# A nanobody against a bacterial reactive intermediate/imine deaminase

The starting design was a 120-residue nanobody seated across a largely helical face of a bacterial reactive intermediate/imine deaminase. All structures and outcomes here came from computation, and none was confirmed by experiment.

Target sequence: MEKTVIKTNKAPVPVARYSQGIKIGNMLYTQGTIALDPQTNKMVEGDIIVQTKRVFESLTAILDSAGMKPEDVIKANVYVSDLKDFQEFNKLYNAYFPADPPPVRTTVQAKLPLNALVEVEVVAWKA

Starting nanobody: QVQLQESGGGLVQPGGSLRLSCAASGLISSSSWMSWYRQAPGKERELVATTWGSRGRPQYADSVKGRFTISRDNAKNTVSLQMNSLKPEDTAVYYCNLDQQLSGRWYSYWGQGTQVTVSS

Predicted complex (target, then binder):
């Protein structure tokens, strides 16, 4: 199976040796995404709600470039800088992934790049 | 440039109902976030309800679950908040919010707010 590199200017441009997404067969693996504005490469101003919305817009852009949608996501790895923000994050997360069954998920607290409040990576599959 | 205009606020007795509406003008992405926030005097603004795109599942603050319903009409670029069983603690200025990416750039838009007052 051939690997396809997924690139879009609607998600943050990589600043090191990694890809925004790699598609192989029917599987897509995305980068970890933090709330950078893709044009300026600066963190958007705001709390966990604002940063989570920005993160999901970047993931949507990567999914779209691979011919996929949020309903094709099967796994989400979630990293929050402070678990006190988890309930607020979860409201946006639940709004974003409406399909049943929802993706499998791991959520952990971690110190994140650029003092981001949240980082998300996903795995998607489409028949 | 997107502009947001809220309407439907007012004075209502406890247990009453109000329906807020927010009209958006300008270019609206089908993958945008439309939300209602509220801010009571001396308190921080809080998320009340949110939805994403045309297919997102609405989500609510715990304090309003079962009483409030957010609805989004993408054809008319409107979002509404049906508020039932209102309580004095729901008294606040309610703001419509639209967050979206257009041409690779993040934009956050807010209406001017509409006052909801719940008192006997």
């Amino acid at each position: 199976m051939e690997k396809t590199v997924i690139k879009t200017n609607k998600a943050p441009v990589p600043v090191a040796r990694y890809s925004q997404g790699i598609k192989i067969g029917n599987m897509l693996y995305t980068q970890g995404t933090i709330a950078l504005d893709p044009q300026t490469n600066k963190m958007v101003e705001g709390d966990i709600i604002v940063q989570t919305k920005r993160v999901f817009e970047s993931l949507t852009a990567i999914l779209d470039s691979a011919g996929m949608k949020p309903e094709d996501v099967i796994k989400a790895n979630v990293y929050v800088s402070d678990l006190k923000d988890f309930q607020e994050f979860n409201k946006l997360y639940n709004a974003y992934f409406p399909a049943d069954p929802p993706p499998v998920r791991t959520t952990v607290q971690a110190k994140l790049p650029l003092n981001a409040l949240v980082e998300v990576e996903v795995v998607a599959w489409k028949a | 440039q997107v502009q947001l205009q809220e309407s439907g606020g007012g004075l209502v007795q406890p247990g009453g109902s109000l329906r807020l509406s927010c009209a958006a003008s300008g270019l609206i992405s089908s993958s945008s976030w439309m939300s209602w926030y509220r801010q009571a005097p001396g308190k921080e603004r809080e998320l009340v309800a949110t939805t994403w795109g045309s297919r997102g599942r609405p989500q609510y603050a715990d304090s309003v679950k079962g009483r409030f319903t957010i609805s989004r009409d993408n054809a008319k670029n409107t979002v509404s908040l049906q508020m039932n069983s209102l309580k004095p603690e729901d008294t606040a200025v309610y703001y419509c919010n639209l967050d979206q990416q257009l041409s690779g750039r993040w934009y956050s838009y807010w209406g001017q707010g509409t006052q909801v007052t719940v008192s006997s």

Residues are numbered sequentially along each chain, without an antibody numbering scheme.

The binder's Ser35, Tyr37 and Asn97 hydrogen-bonded to target Lys53, and its Asp99 added a salt bridge. Trp33 of CDR1 lay against target Lys53, Phe56, Leu92, Ala95 and Tyr96. CDR2 stretched between target Glu57, Glu71 and Pro98, while CDR3 reached target Arg54 and the loops carrying Lys10 and Gln39.

## The CDR2 edge and the CDR3 loop

Let's begin with serine in place of the binder's Arg57. It left predicted binding about the same, and the start remained the working design. Serine lost arginine's hydrogen bond to the backbone of target Pro98, but still rested against that ring and kept the main-chain hydrogen bond to Ala95. The long side chain seemed dispensable.

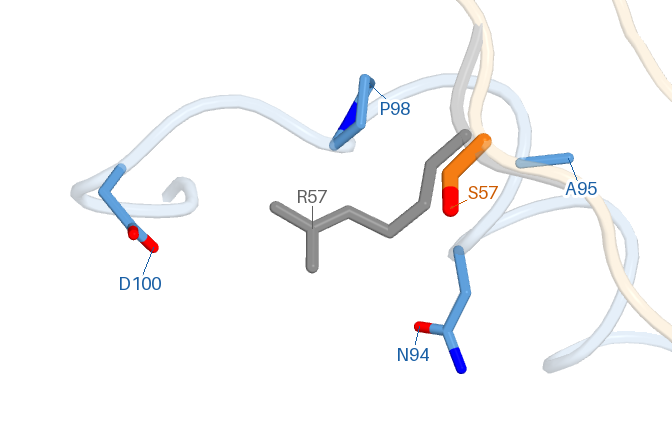
Serine in place of Arg57 near target Ala95 and Pro98, with the old side chain gray, the new one orange and target residues blue. Here and below, any dashes link polar atoms that lie close in one sampled model; a bond that most other predictions lack is treated as absent in the text.

Aspartate in place of Trp106 appeared to compromise binding in the model and was dropped. The indole had covered target Val44, Lys53, Arg54 and Glu57. Aspartate formed a salt bridge with Arg54, but covered less surface and sat near the like charges of target Asp37 and Glu57, probably a poor trade. The binder's Trp33 and Trp52 also lost their hydrogen bonds to Glu57.

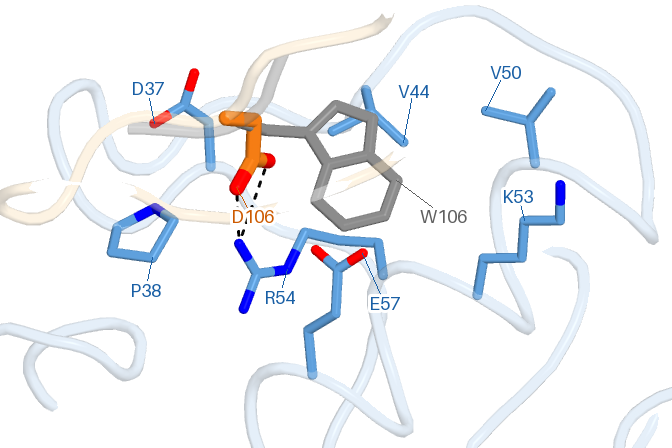
Aspartate in place of Trp106 among target Asp37, Arg54 and Glu57.

With serine in place of Trp52, methionine in place of Arg57, tryptophan in place of Asp99 and tyrosine in place of Trp106, the predicted interaction was greatly weakened. The model could not place this nanobody reliably, so there were no new contacts to read. Removing Asp99's charge beside target Lys53 and Trp52's ring beside Tyr96 may have been costly, but no edit could be singled out, and none was kept.

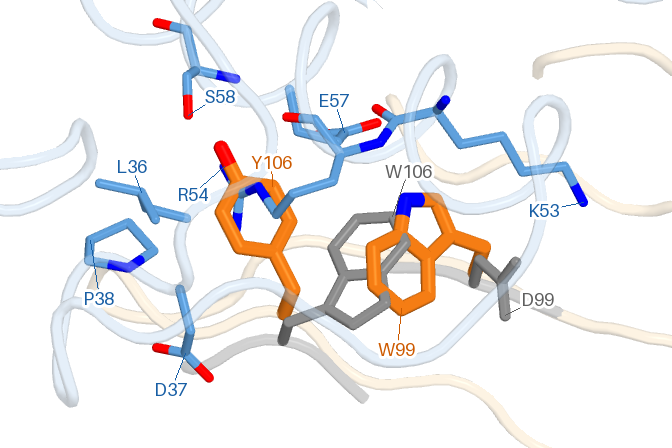
Tyrosine in place of Trp106 and tryptophan in place of Asp99, laid onto the earlier pose near target Lys53, Arg54 and Glu57.

Now take threonine in place of Ser103. It made no real difference to predicted binding and was not kept. Both residues hydrogen-bonded to target Gln39 through their own backbone, which would explain the indifference to an extra methyl group.

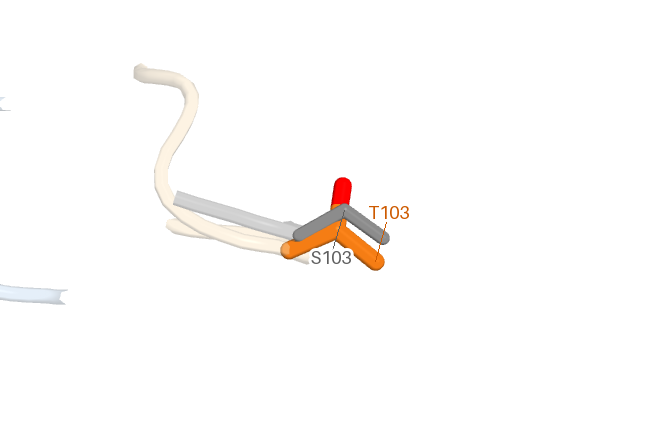
Threonine in place of Ser103, with no target residue close enough to be drawn.

Isoleucine in place of Arg55 appeared to lower predicted affinity and was set aside. Arginine had formed a salt bridge with target Glu71, albeit near the positive Lys69. A hydrocarbon cannot make that pairing, though with the variant's placement uncertain, this explanation remained tentative.

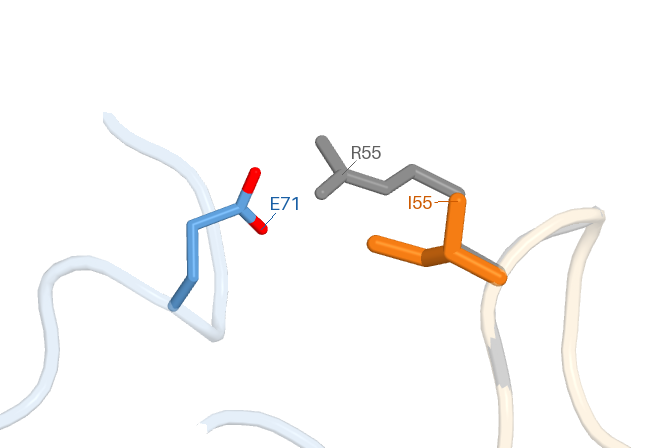
Isoleucine in place of Arg55 near target Glu71.

In the design with isoleucine in place of Arg57, phenylalanine in place of Gln101 and lysine in place of Arg105, modelled binding was far weaker. No dependable pose emerged, and all three were discarded. Gln101 had hydrogen-bonded to target Arg54 and the backbone of Lys10, which a phenyl ring cannot do, but the other edits may also have contributed.

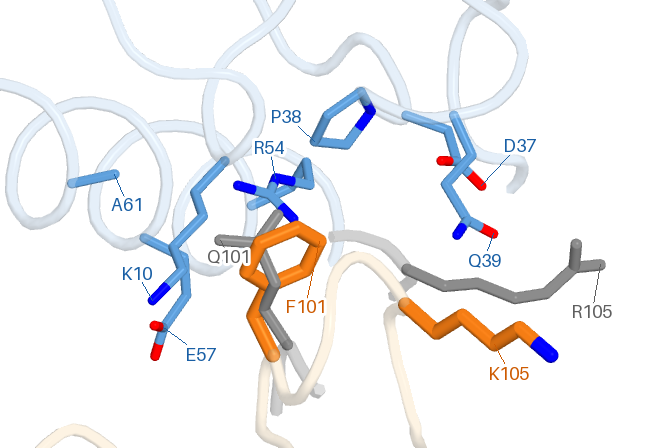
Phenylalanine in place of Gln101 and lysine in place of Arg105 near target Lys10, Gln39 and Arg54.

## Around target Arg54 and Lys53

Consider tyrosine in place of Trp106 on its own. It helped predicted binding, and this became the working design. Tryptophan had lain across target Val44, Lys53, Arg54 and Glu57. Tyrosine kept Val44 and Arg54, reached Leu36, Asp37 and Pro38, and hydrogen-bonded to Ser58 and the backbones of Leu36 and Arg54. The backbone of neighboring binder Tyr107 also bonded to Arg54. A ring tipped with a hydroxyl apparently suited this partly polar site. Trp33 and Trp52 shifted just as they had with aspartate, so their movement was unlikely to explain the gain.

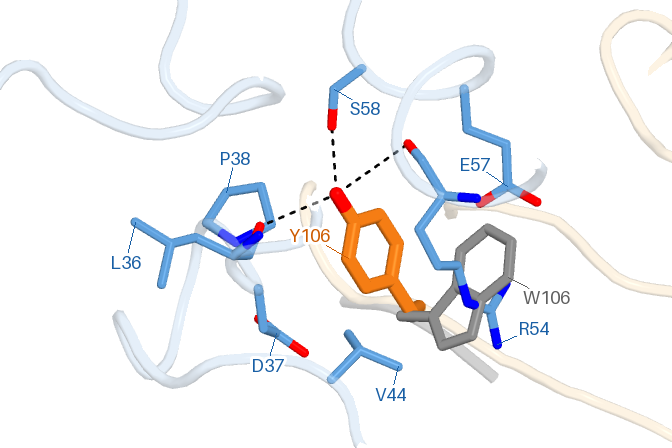
Tyrosine in place of Trp106 among target Leu36, Pro38, Arg54 and Ser58.

Glutamate in place of Ser35 appeared to compromise binding in the prediction and was not kept. It turned a hydrogen bond with target Lys53 into a salt bridge, but the binder's Trp33 lost contact with Ala95. Since Asp99 already paired with that lysine, another carboxylate may have brought more crowding than benefit.

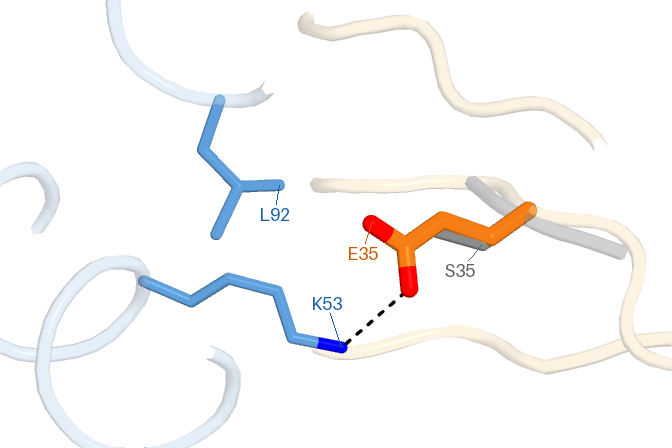
Glutamate in place of Ser35 beside target Lys53 and Leu92.

## The loops along the rim

With serine in place of Arg57, glycine in place of Ser103 and serine in place of Arg105, the predicted interaction was strengthened, and all three entered the working design. Ser57 kept its hold on target Ala95 and Pro98, while losing a salt bridge that arginine had by then formed with target Asp100. Gly103 and Ser105 only grazed Gln39, where their predecessors had made firmer contact. These losses did not explain the improvement.

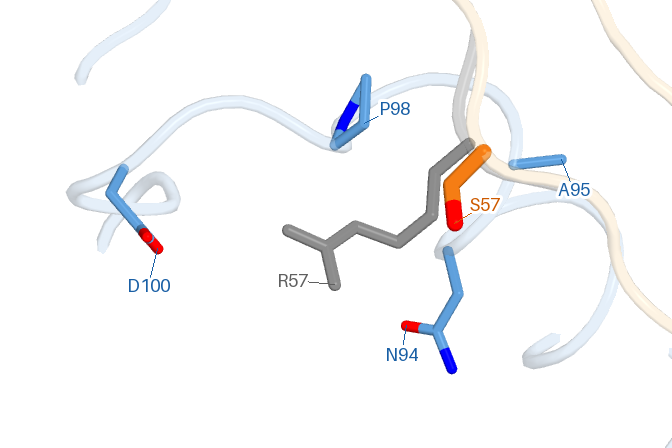
Serine in place of Arg57 near target Ala95, Pro98 and Asp100.

Turn to isoleucine in place of Tyr106, methionine in place of Tyr107 and arginine in place of Ser108. Predicted binding was about unchanged, and the working design stood. Isoleucine still met target Asp37, Pro38 and Arg54 without tyrosine's hydrogen bonds. Met107 lost the backbone bond to Arg54, and Arg108 brought positive charge near Lys53. New hydrogen bonds from binder Gln101 to Arg54 and from Ser105 to Gln39 may have compensated.

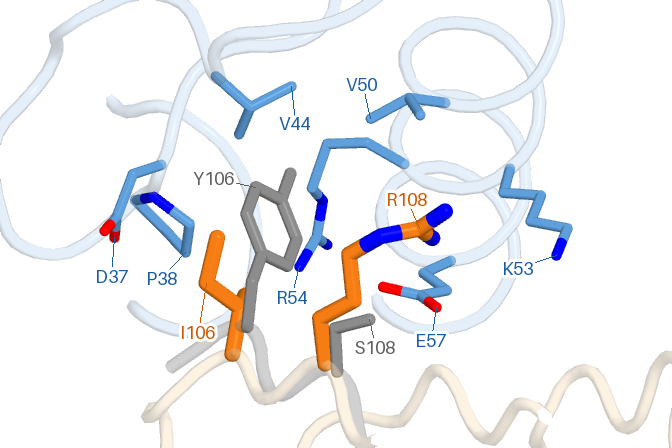
Isoleucine in place of Tyr106 and arginine in place of Ser108 near target Pro38, Lys53 and Arg54.

Phenylalanine in place of Arg55, asparagine in place of Ser57 and glutamate in place of Asp99 appeared to cut predicted affinity sharply, and were dropped. Arg55 had by now only brushed target Pro98, and phenylalanine found no stable partner. Asn57 exchanged the main-chain bond to Ala95 for a hydrogen bond to the backbone of target Asn94. Glu99 touched Lys53 without forming the salt bridge, suggesting that length mattered as well as charge. Tyr106 also slipped away from Leu36, Asp37 and Val44, so the cause could not be isolated.

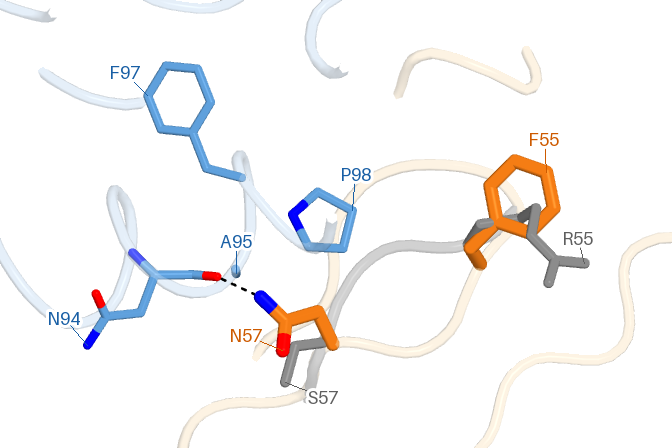
Asparagine in place of Ser57 and phenylalanine in place of Arg55 near target Asn94, Ala95 and Pro98.

In the design with glutamate in place of Ser35, asparagine in place of Asp99, alanine in place of Gln101 and threonine in place of Gly104, computed binding was far weaker. It had no trustworthy pose and was abandoned. Glu35 had already fared poorly alone, Asn99 removed a charge facing target Lys53, and Ala101 lacked the amide that had reached Lys10. Any of these could have contributed.

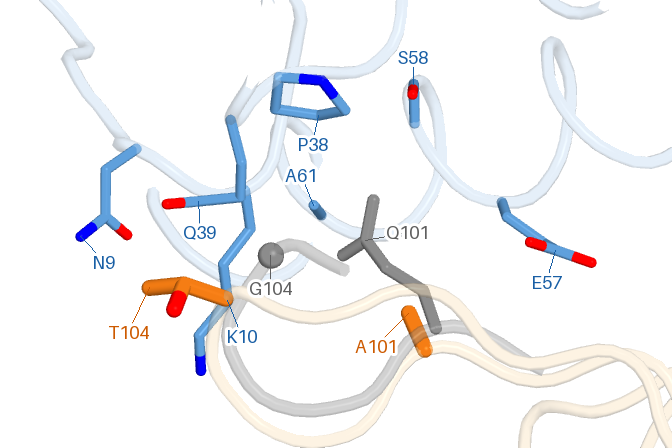
Threonine in place of Gly104 and alanine in place of Gln101, laid onto the earlier pose near target Asn9, Lys10 and Gln39.

Next came asparagine in place of Arg55, glutamate in place of Gly56 and methionine in place of Ser57. Together they hurt predicted binding and were not kept. Neither Asn55 nor Glu56 engaged the target consistently, and Met57 touched Pro98 but lost the main-chain bond to Ala95. In CDR3, Tyr106 and Tyr107 lost their bonds to Leu36 and Arg54, although Gly104 gained one to Gln39. The rebuilt CDR2 turn may have seated the whole nanobody less well.

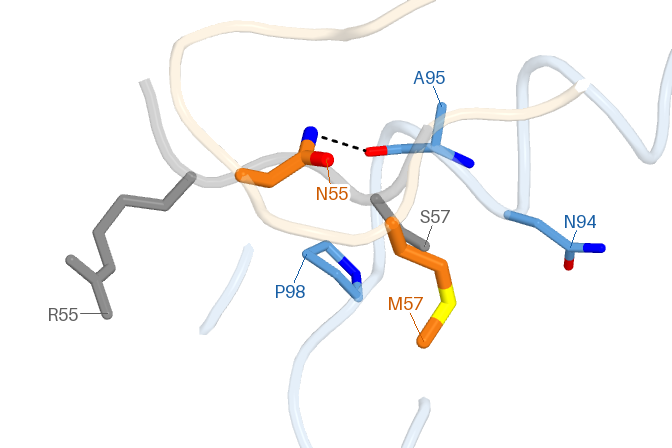
Methionine in place of Ser57 and asparagine in place of Arg55 near target Asn94, Ala95 and Pro98.

## CDR1 and its neighboring loops

Lysine in place of Ser31, glycine in place of Ser32, threonine in place of Gly104 and arginine in place of Tyr107 appeared to boost binding in the model, and all joined the working design. Where Ser31 had skimmed target Thr60, lysine reached Asp64 for a salt bridge. Where Gly104 had made only glancing contacts, threonine nestled against Asn9 and Lys10 and hydrogen-bonded to Gln39. Gly32 scarcely reached Glu57, and Arg107 had no lasting contact. Gln101 regained its bond to Arg54, while Tyr106 lost its bond to Leu36 and leaned onto Glu57. The new contacts at 31 and 104 offered plausible reasons, though neither edit was tested alone.

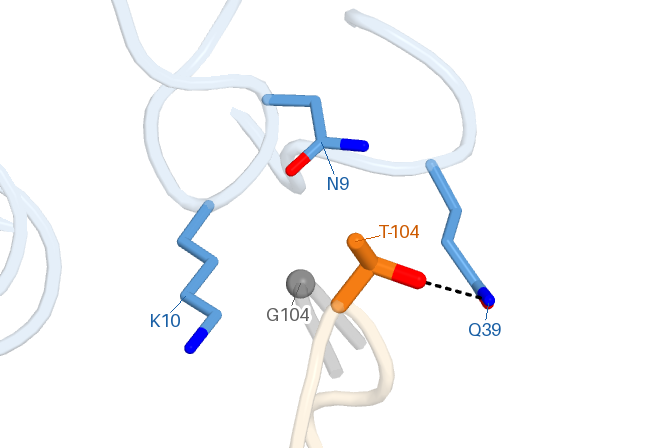
Threonine in place of Gly104 beside target Asn9, Lys10 and Gln39.

With histidine in place of Lys31, asparagine in place of Trp52 and tyrosine in place of Gly56, the predicted interaction was greatly weakened, and the edits were dropped. The model settled on no clear pose. Mostly neutral histidine would be a poor partner for target Asp64, asparagine could not cover Glu57, Thr60 and Tyr96 as tryptophan had, and tyrosine might have crowded the turn near Pro98.

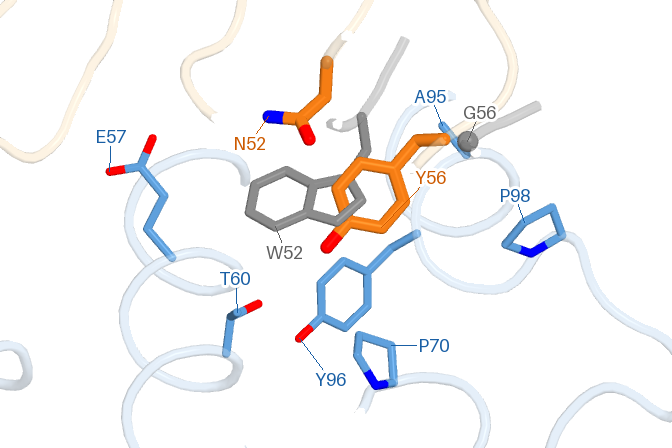
Tyrosine in place of Gly56 and asparagine in place of Trp52 near target Glu57, Thr60, Tyr96 and Pro98.

Then consider serine in place of Lys31, glycine in place of Thr104, arginine in place of Ser105 and tryptophan in place of Tyr106, all returns to starting residues. They hurt predicted binding badly and were not kept. The salt bridge to target Asp64 vanished, as did threonine's hold on Asn9, Lys10 and Gln39. Arg105 again lay against Gln39, Trp106 covered Lys53, Arg54 and Glu57, and Trp33 and Trp52 recovered their hydrogen bonds to Glu57, but this was evidently not enough.

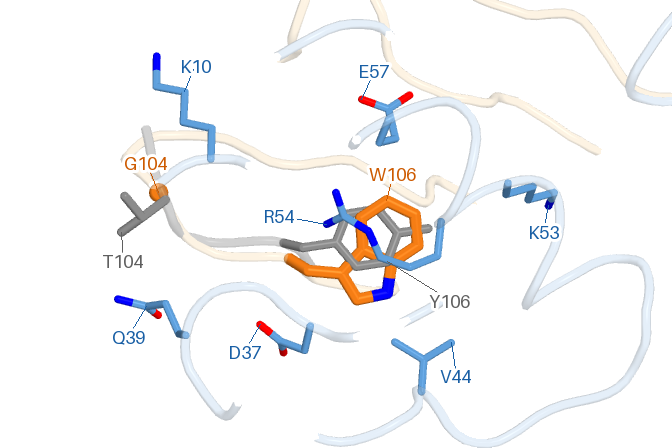
Tryptophan in place of Tyr106 and glycine in place of Thr104 near target Gln39, Lys53, Arg54 and Glu57.

## What the target wants from a binder

The best design carried Lys31, Gly32, Ser57, Gly103, Thr104, Ser105, Tyr106 and Arg107. Its interface was modelled with confidence, and its predicted binding was far better than the start's.

Best design: QVQLQESGGGLVQPGGSLRLSCAASGLISSKGWMSWYRQAPGKERELVATTWGSRGSPQYADSVKGRFTISRDNAKNTVSLQMNSLKPEDTAVYYCNLDQQLGTSYRSYWGQGTQVTVSS

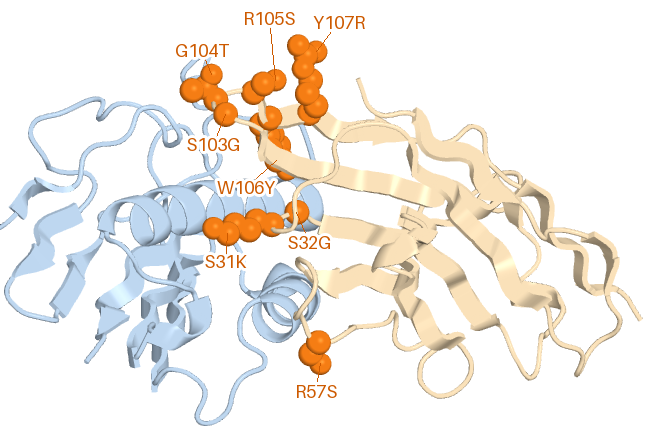
The whole final complex, with the target pale blue, the binder pale orange and side chains that differ from the start as orange spheres.

The predictions favored a compact polar cradle for target Lys53, built from binder Ser35, Tyr37, Asn97 and Asp99. Beside it, the large rings of Trp33 and Trp52 covered the helical face around Tyr96. Binder Leu47 against Ile49, and Gln59 against Lys91, Asn94 and Ala95, stayed in place but were never varied.

At binder position 106, tyrosine against target Arg54 was preferred to tryptophan or aspartate, with isoleucine tolerated alongside other edits. Its hydrogen bonds did not persist into the best design, so shape may have mattered as much as the hydroxyl. Around the rim, the favored combination had lysine at 31 for target Asp64, glutamine at 101 for Lys10 and Arg54, and threonine at 104 for Asn9, Lys10 and Gln39. At 57, serine sufficed, keeping the main-chain bond to Ala95.

The predictions argued against aspartate at binder position 106, glutamate at 35 and isoleucine at 55. Every design that replaced Trp52, Asp99 or Gln101 also fared far worse, though always with other edits present. New salt bridges at 35 and 106 came with weaker predicted binding, so a charge pair seemed worthwhile only where its surroundings could accommodate it.